Interface edits in a minibinder against dTDP-4-dehydrorhamnose 3,5-epimerase

The target was dTDP-4-dehydrorhamnose 3,5-epimerase from Burkholderiales, an enzyme of rhamnose biosynthesis. The site ran along its strand from Q46 to Y52 and took in strand residues R59, A77, E129 and V131, loop residues P53, Q54, F165 and F167, and helical P168.

Target sequence: METQALGLAGLFVIAPDVSADANGRYSYYYSERAFAEAGAASHYVQEHASFYPQRHTVRGLHFQKPPHAQHKVVRVARGRIWDVCVDVRRGSPTYGWHAAVELAAGDWRQLHVPPGFAHGFCTLEPDCEIVFRLTDYNDRAFAGGLRWNDPALGIDWPCGDAPGFVFPVDREWPLLDTLDSPFHAGDMPQ

Starting binder: MKKYNEIIIKSKQKLDPKKLEEVKKELKGKSLEEVVRIAAKSYKDYPNPIEVLVEKGKYIVEFF

In silico complex, binder last:
Amino acid sequence: METQALGLAGLFVIAPDVSADANGRYSYYYSERAFAEAGAASHYVQEHASFYPQRHTVRGLHFQKPPHAQHKVVRVARGRIWDVCVDVRRGSPTYGWHAAVELAAGDWRQLHVPPGFAHGFCTLEPDCEIVFRLTDYNDRAFAGGLRWNDPALGIDWPCGDAPGFVFPVDREWPLLDTLDSPFHAGDMPQ
Amino acid sequence: MKKYNEIIIKSKQKLDPKKLEEVKKELKGKSLEEVVRIAAKSYKDYPNPIEVLVEKGKYIVEFF
Repeated sequence: METQALGLAGLFVIAPDVSADANGRYSYYYSERAFAEAGAASHYVQEHASFYPQRHTVRGLHFQKPPHAQHKVVRVARGRIWDVCVDVRRGSPTYGWHAAVELAAGDWRQLHVPPGFAHGFCTLEPDCEIVFRLTDYNDRAFAGGLRWNDPALGIDWPCGDAPGFVFPVDREWPLLDTLDSPFHAGDMPQ
Repeated sequence: MKKYNEIIIKSKQKLDPKKLEEVKKELKGKSLEEVVRIAAKSYKDYPNPIEVLVEKGKYIVEFF
């Protein structure tokens, strides 16, 4: 597996080694050894799958608080998304900075998101299916987030100011300047 | 690959009750990706997201 760094610590795309023959293409989504060699988390306990019928659906920006913080691996099973992560680690030299990447079903790429990032996406097509692999179980008691459209973030969302769908809870997360982030630079493993 | 028979459906919208029992039966014993795909097809004009998670040996399927 090869990795592509996105310019924020611990945030990278995992690109598979694809084998091909006359009968088709083949790769692993997950190999504990390959993930460990890439510097990714290698112990996942849960998967979450979702379906978004509308183009320009916005989800996020989410994190889960310690002691139930999560590494996430994101893949697109159908369609295309524009995925974004914001560094919310207090004391980070890149606090409040973001990185974005397009993920699509046909490219077999996965995004590795360590703890300390607020994560979200915008769907680029109707009928997107997205799968998350998580290192700790989802627990709404530890849910947190960052306002997706906070002007201070400078995120150039594909939907602009006119998303097709935004979850009600995602309209209510704090702005960056009022966020009481539980994450600190240097406290989280890679 | 783990597959579960227990299905819990949550919905913020009113769903067609005569299809609900058929959907629950069809979801039993399916993989996570199959569950989300079957749920999406069952109400093809459904305008909002569907999310599926595995919790305590169950699929929790939420129609938003």

The 64-residue binder met the site mainly through its second helix, its second strand and the loop between them. All structures and outcomes were computed from models of the interface, and none was measured. Each mutant was built on and compared with the best design so far, called the current lead. Edited positions always refer to the binder.

The first mutant combined L to F at position 32, E to L at position 33 and E to L at position 62. In the helix, L32 had packed against target E47, H48 and A49, while E33 had touched target V131 and formed a salt bridge with target R75. Strand residue E62 had paired with target R140. The mutant was predicted to bind more weakly and could not be placed reliably on the target. Lost charge pairs or the bulkier ring could have been responsible.

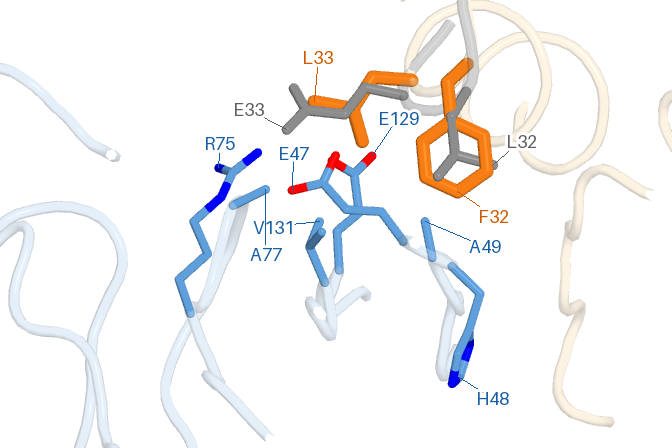
L to F at position 32 and E to L at position 33 near target E47, H48, R75 and V131, with old side chains gray, new ones orange and target residues blue. The close-ups each come from a single predicted structure, whose polar contacts are dashed; some don't hold up in repeat predictions, and the text doesn't count them.

Next, R to E at position 37 was paired with E to Q at position 51. Helix residue R37 had formed a salt bridge with target E129. Strand residue E51 had formed one with target R59, hydrogen-bonded to target Y52 and packed on target H48, S50 and F167. The pair was computed to be strongly unfavorable, and no dependable pose emerged. Both bridges were ruled out, and the new glutamate may have been repelled by target E129.

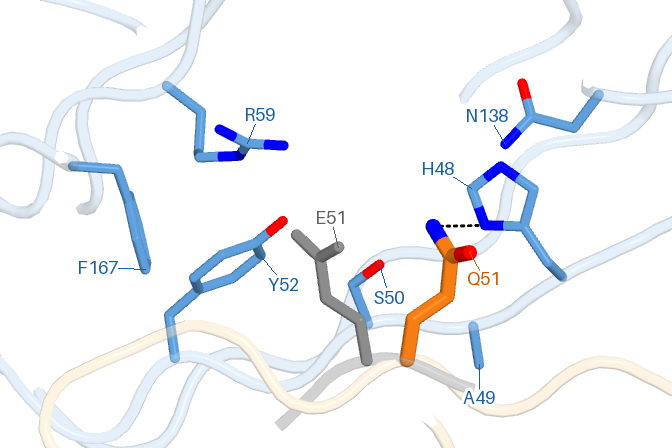
E to Q at position 51 beside target Y52, R59 and F167.

Another mutant carried P to N at position 47, N to G at position 48 and E to L at position 51. In the binder loop, the backbone of P47 had hydrogen-bonded to target Q54 and N48 had rested on target F165, while E51 had paired with target R59. Predicted binding was far weaker, with the placement uncertain. Removing proline and adding glycine may have loosened the loop, and leucine could not replace the polar bonds of glutamate.

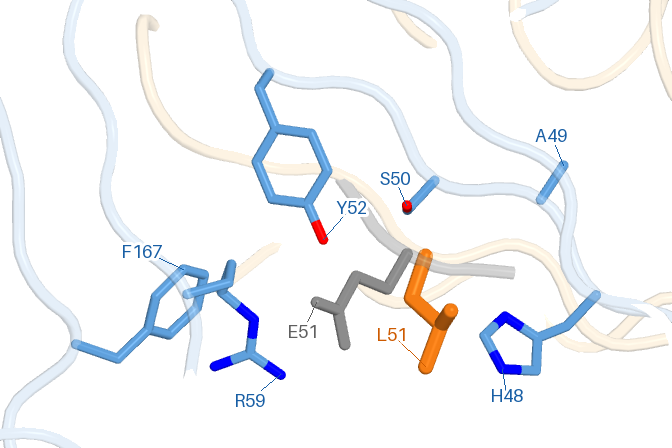
E to L at position 51 near target S50, Y52 and R59.

V to L at position 36 was then combined with E to F at position 51. From the helix, V36 had packed on target A49, S50 and F51, and binder E51 had bonded to target Y52 and R59. This mutant was predicted to bind more tightly and became the current lead. L36 kept the valine's contacts and also reached target E129. Binder F51 packed on target S50, R59 and F167, and binder F64 gained target F165 and P168. Broader packing apparently outweighed the lost polar bonds, since a flat ring can lie against both arginine and another ring.

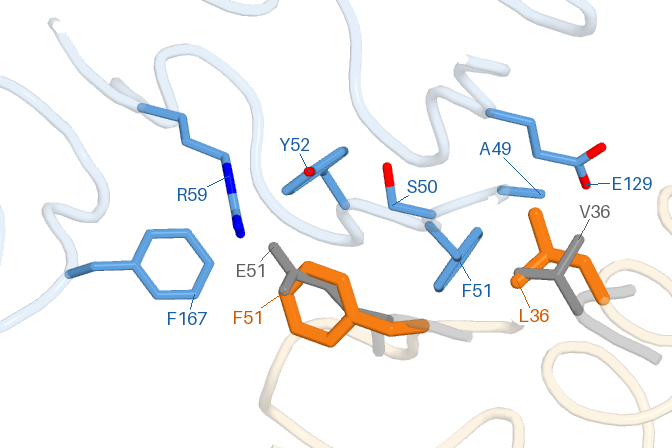
E to F at position 51 and V to L at position 36 among target S50, F51, R59, E129 and F167.

The following edits were L to W at position 32 and V to L at position 52. L32 had lain against target E47, H48 and A49, and V52 had made a backbone hydrogen bond with target A49. Together they were predicted to be very harmful, and the model found no convincing complex. Larger side chains may have disturbed the close pairing of binder and target strands.

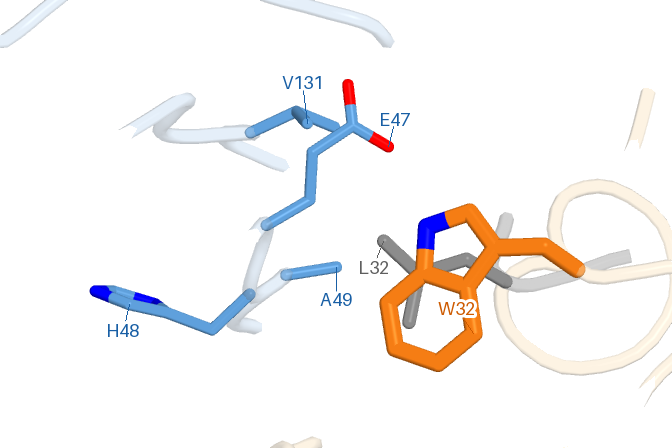
L to W at position 32, overlaid on the earlier pose, near target E47, H48 and A49.

L to P at position 32, P to Y at position 49 and L to R at position 53 came next. L32 had covered target E47 to A49, loop residue P49 had nestled against target Y52, F165 and F167, and L53 had only grazed target E47 and H48. The result was computed to be highly unfavorable, without a trustworthy pose. Proline may have distorted the helix, or tyrosine may have crowded the target's aromatic patch.

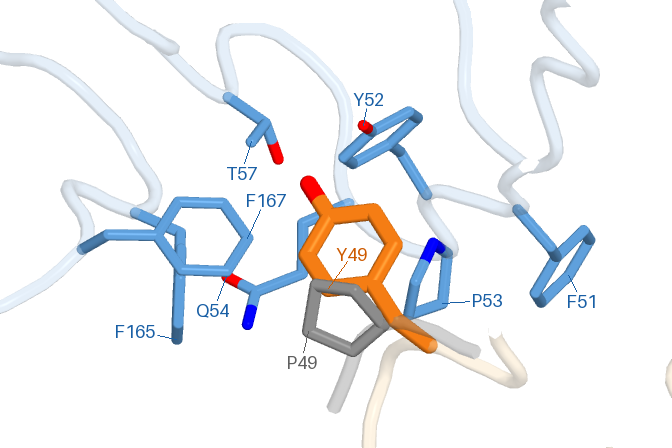
P to Y at position 49, overlaid on the earlier pose, beside target Y52, F165 and F167.

One mutant joined E to M at position 33 with N to W at position 48. E33 had paired with target R75 and touched target V131, whereas N48 by then only brushed target P53 and F165. The edits were predicted to be helpful, and both passed into the current lead. M33 gave up the salt bridge but packed on target E129 and V131, and W48 packed on target F165. Added nonpolar contact was the likely benefit, though the share of each edit was unknown.

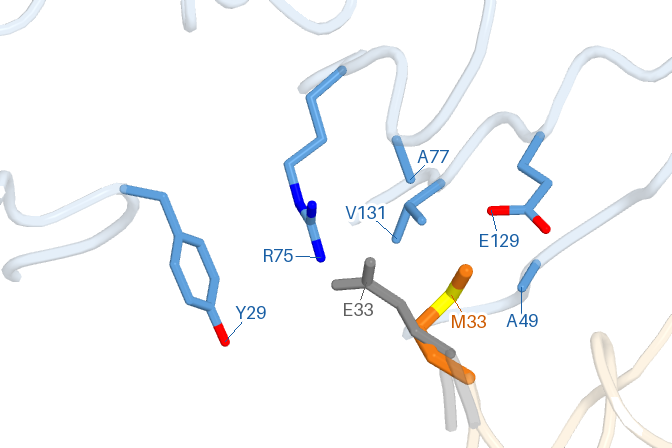
E to M at position 33 near target R75, E129 and V131.

R to N at position 37 was tested with L to M at position 53. R37 had packed on and paired with target E129, while L53 had made only glancing contact with target Q46 to H48. The mutant was predicted to bind much more weakly, and its position on the target was unresolved. Asparagine, short and neutral, probably could not stand in for arginine.

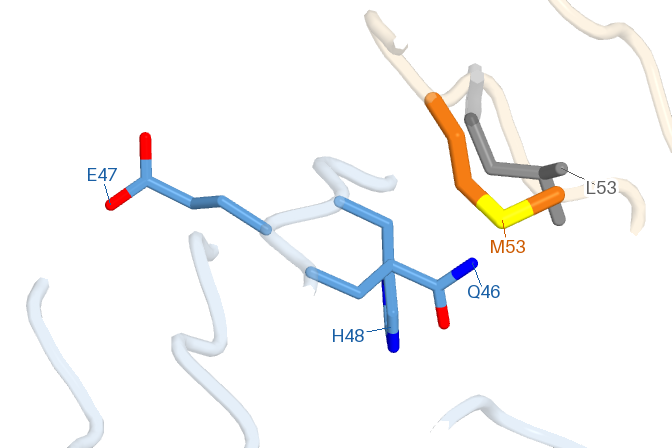
L to M at position 53 beside target Q46, E47 and H48.

Two strand edits followed, I to R at position 50 and F to L at position 51. I50 had packed on target F51 and hydrogen-bonded to its backbone, and binder F51 had touched target S50, Y52 and F167. These were computed to be very unfavorable, leaving no reliable pose. A charge in a nonpolar contact and the loss of the ring were both plausible causes.

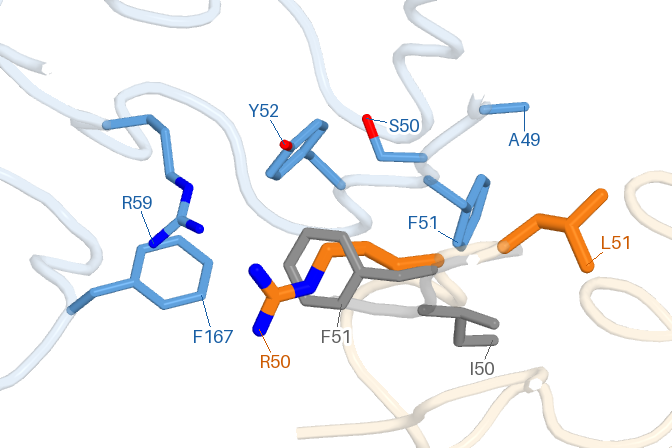
F to L at position 51 and I to R at position 50, overlaid on the earlier pose, near target F51, Y52 and F167.

A further mutant had K to H at position 12, E to K at position 26 and S to T at position 31. Positions 12 and 31 lay in loops and position 26 in the first helix, none in steady contact with the target. Predicted binding was tighter, so this became the current lead. The new residues made no steady target contact either, so the contacts did not explain the gain.

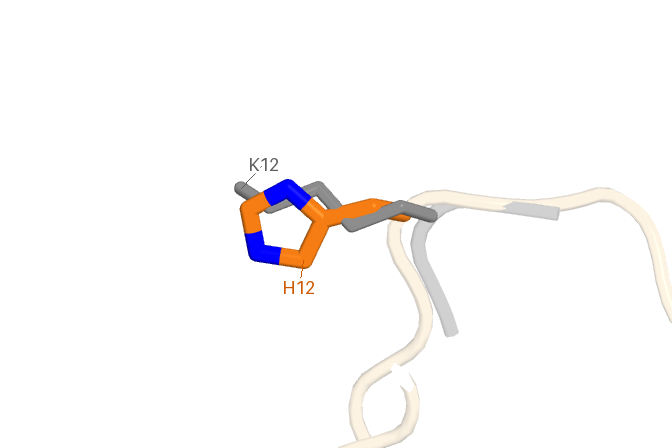
K to H at position 12, with no target residue close enough to be drawn.

The next set was L to V at position 36, W to G at position 48 and F to T at position 51. L36 had packed on target A49 to F51 and E129, W48 on target F165, and binder F51 on target S50, Y52, R59 and F167. The set was predicted to be harmful. V36 retained only target A49, G48 merely skimmed target P53, and T51 retained only target S50. Binder L53 gained target Q46, but F64 lost target F165 and P168. The smaller side chains evidently left too much surface uncovered.

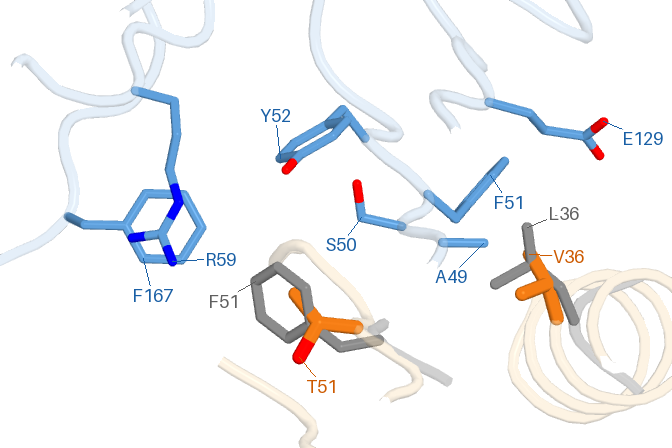
F to T at position 51 and L to V at position 36 near target A49, S50, F51 and F167.

L to I at position 36, R to E at position 37 and P to N at position 47 were made together. L36 had spanned target A49 to F51 and E129, R37 had paired with target E129, and P47 had bonded to target Q54. The computed effect was severely unfavorable, and the docking was uncertain. Charge reversal opposite target E129 was again a suspect, although it was never tested alone.

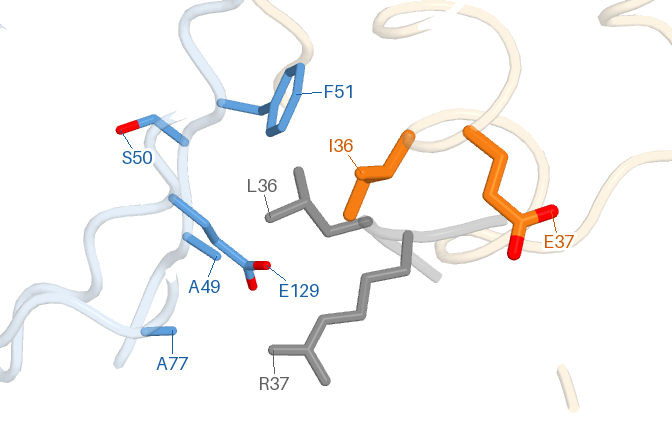
L to I at position 36 and R to E at position 37 near target F51 and E129.

Another combination was I to V at position 7, Y to F at position 43 and L to S at position 53. I7, in the first strand, and Y43, in a loop, had no steady target contact, while L53 had packed on target H48. It was predicted to bind more tightly and took over as the current lead. V7 and F43 also lacked steady contact, and S53 only brushed target Q46 to H48. The contacts gave no clear reason, but suggested that leucine was dispensable at position 53.

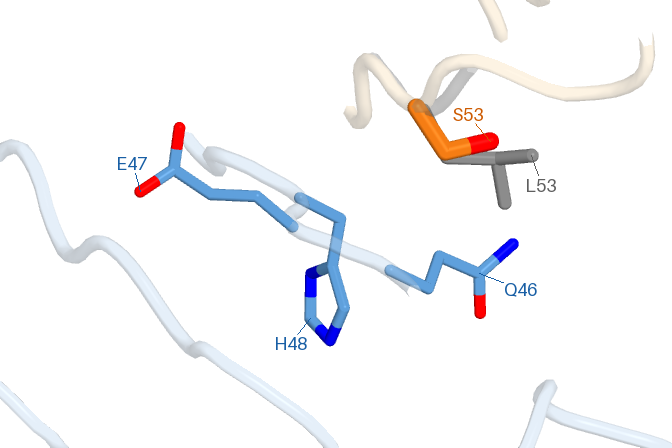
L to S at position 53 beside target Q46, E47 and H48.

L to M at position 32, V to Y at position 52 and S to T at position 53 were then introduced. L32 had packed on target E47 and A49, V52 had bonded to the backbone of target A49, and S53 had lightly touched target Q46 to H48. Much weaker binding was predicted, with no credible placement. Extra bulk at position 52 may once more have hindered strand pairing.

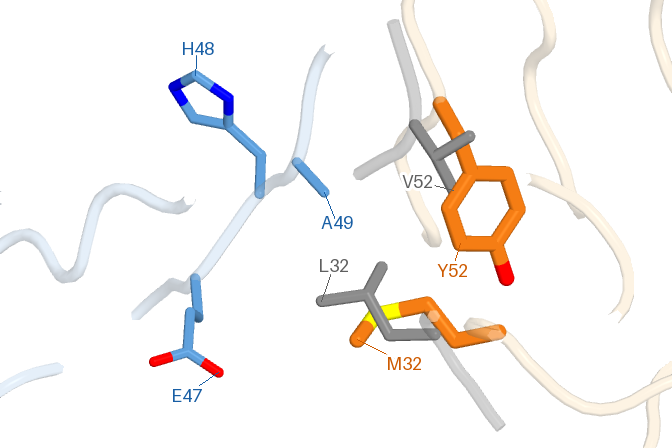
V to Y at position 52 and L to M at position 32 near target E47, H48 and A49.

R to V at position 37 was coupled with S to A at position 53. R37 had held the salt bridge to target E129, and S53 had skimmed target Q46 to H48. The pair was predicted to be very harmful. V37 hardly reached target E129, and A53 grazed target E47 and H48. Binder F51 gained target H48 but lost target S50, Y52 and R59, suggesting that the binder had shifted without its arginine anchor.

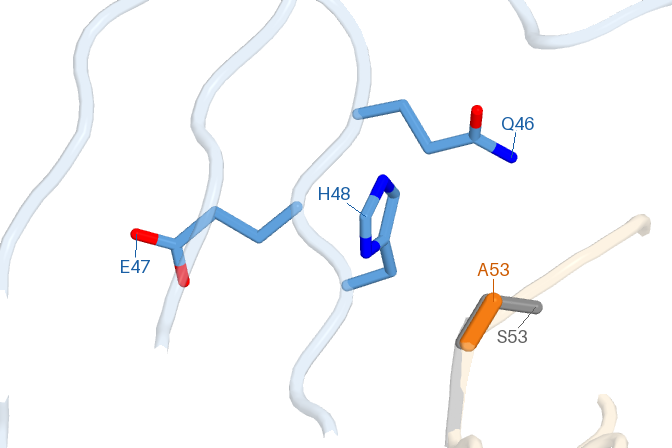
S to A at position 53 beside target Q46, E47 and H48.

A further mutant combined L to I at position 36, F to S at position 51 and E to D at position 55. L36 had packed on target A49 to F51 and E129, binder F51 on target S50, Y52, R59 and F167, and strand residue E55 had just reached target Q46. It was predicted to bind more weakly. I36 and M33 both lost target E129, S51 only grazed target H48 to S50, and D55 had no steady contact. Reduced packing was the probable cause.

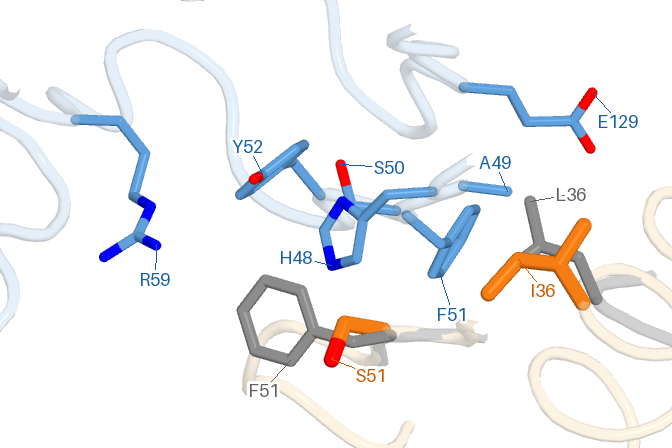
L to I at position 36 and F to S at position 51 near target S50, F51, R59 and E129.

The best design overall was the lead that introduced V7, F43 and S53, and it also carried H12, K26, T31, M33, L36, W48 and F51. It was predicted to bind far more tightly than the starting binder, and its interface was modelled with confidence.

Final binder: MKKYNEVIIKSHQKLDPKKLEEVKKKLKGKTLMEVLRIAAKSFKDYPWPIFVSVEKGKYIVEFF

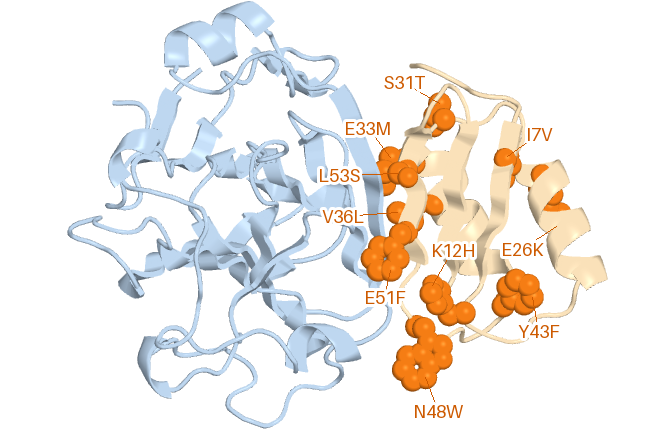
The final complex, with the target pale blue, the binder pale orange and side chains that differ from the start as orange spheres.

The predictions favored a binder whose I50 and V52 paired backbones with target F51 and A49, with P47 bonded to target Q54. On the helix, they favored leucine at positions 32 and 36, methionine at position 33 and alanine at position 40, covering target E47, A49 to F51, E129 and V131, along with arginine at position 37 to pair with target E129. The aromatic patch of target Y52, F165 and F167 was best served by binder W48, P49, F51 and F64, while position 53 accepted a small serine. The predictions disfavored mutants that replaced R37, L32 or the loop prolines, enlarged V52, placed a charge at position 50, or gave up the packing of L36, W48 and binder F51. Because every mutant carried several edits, these preferences for single positions remained inferences.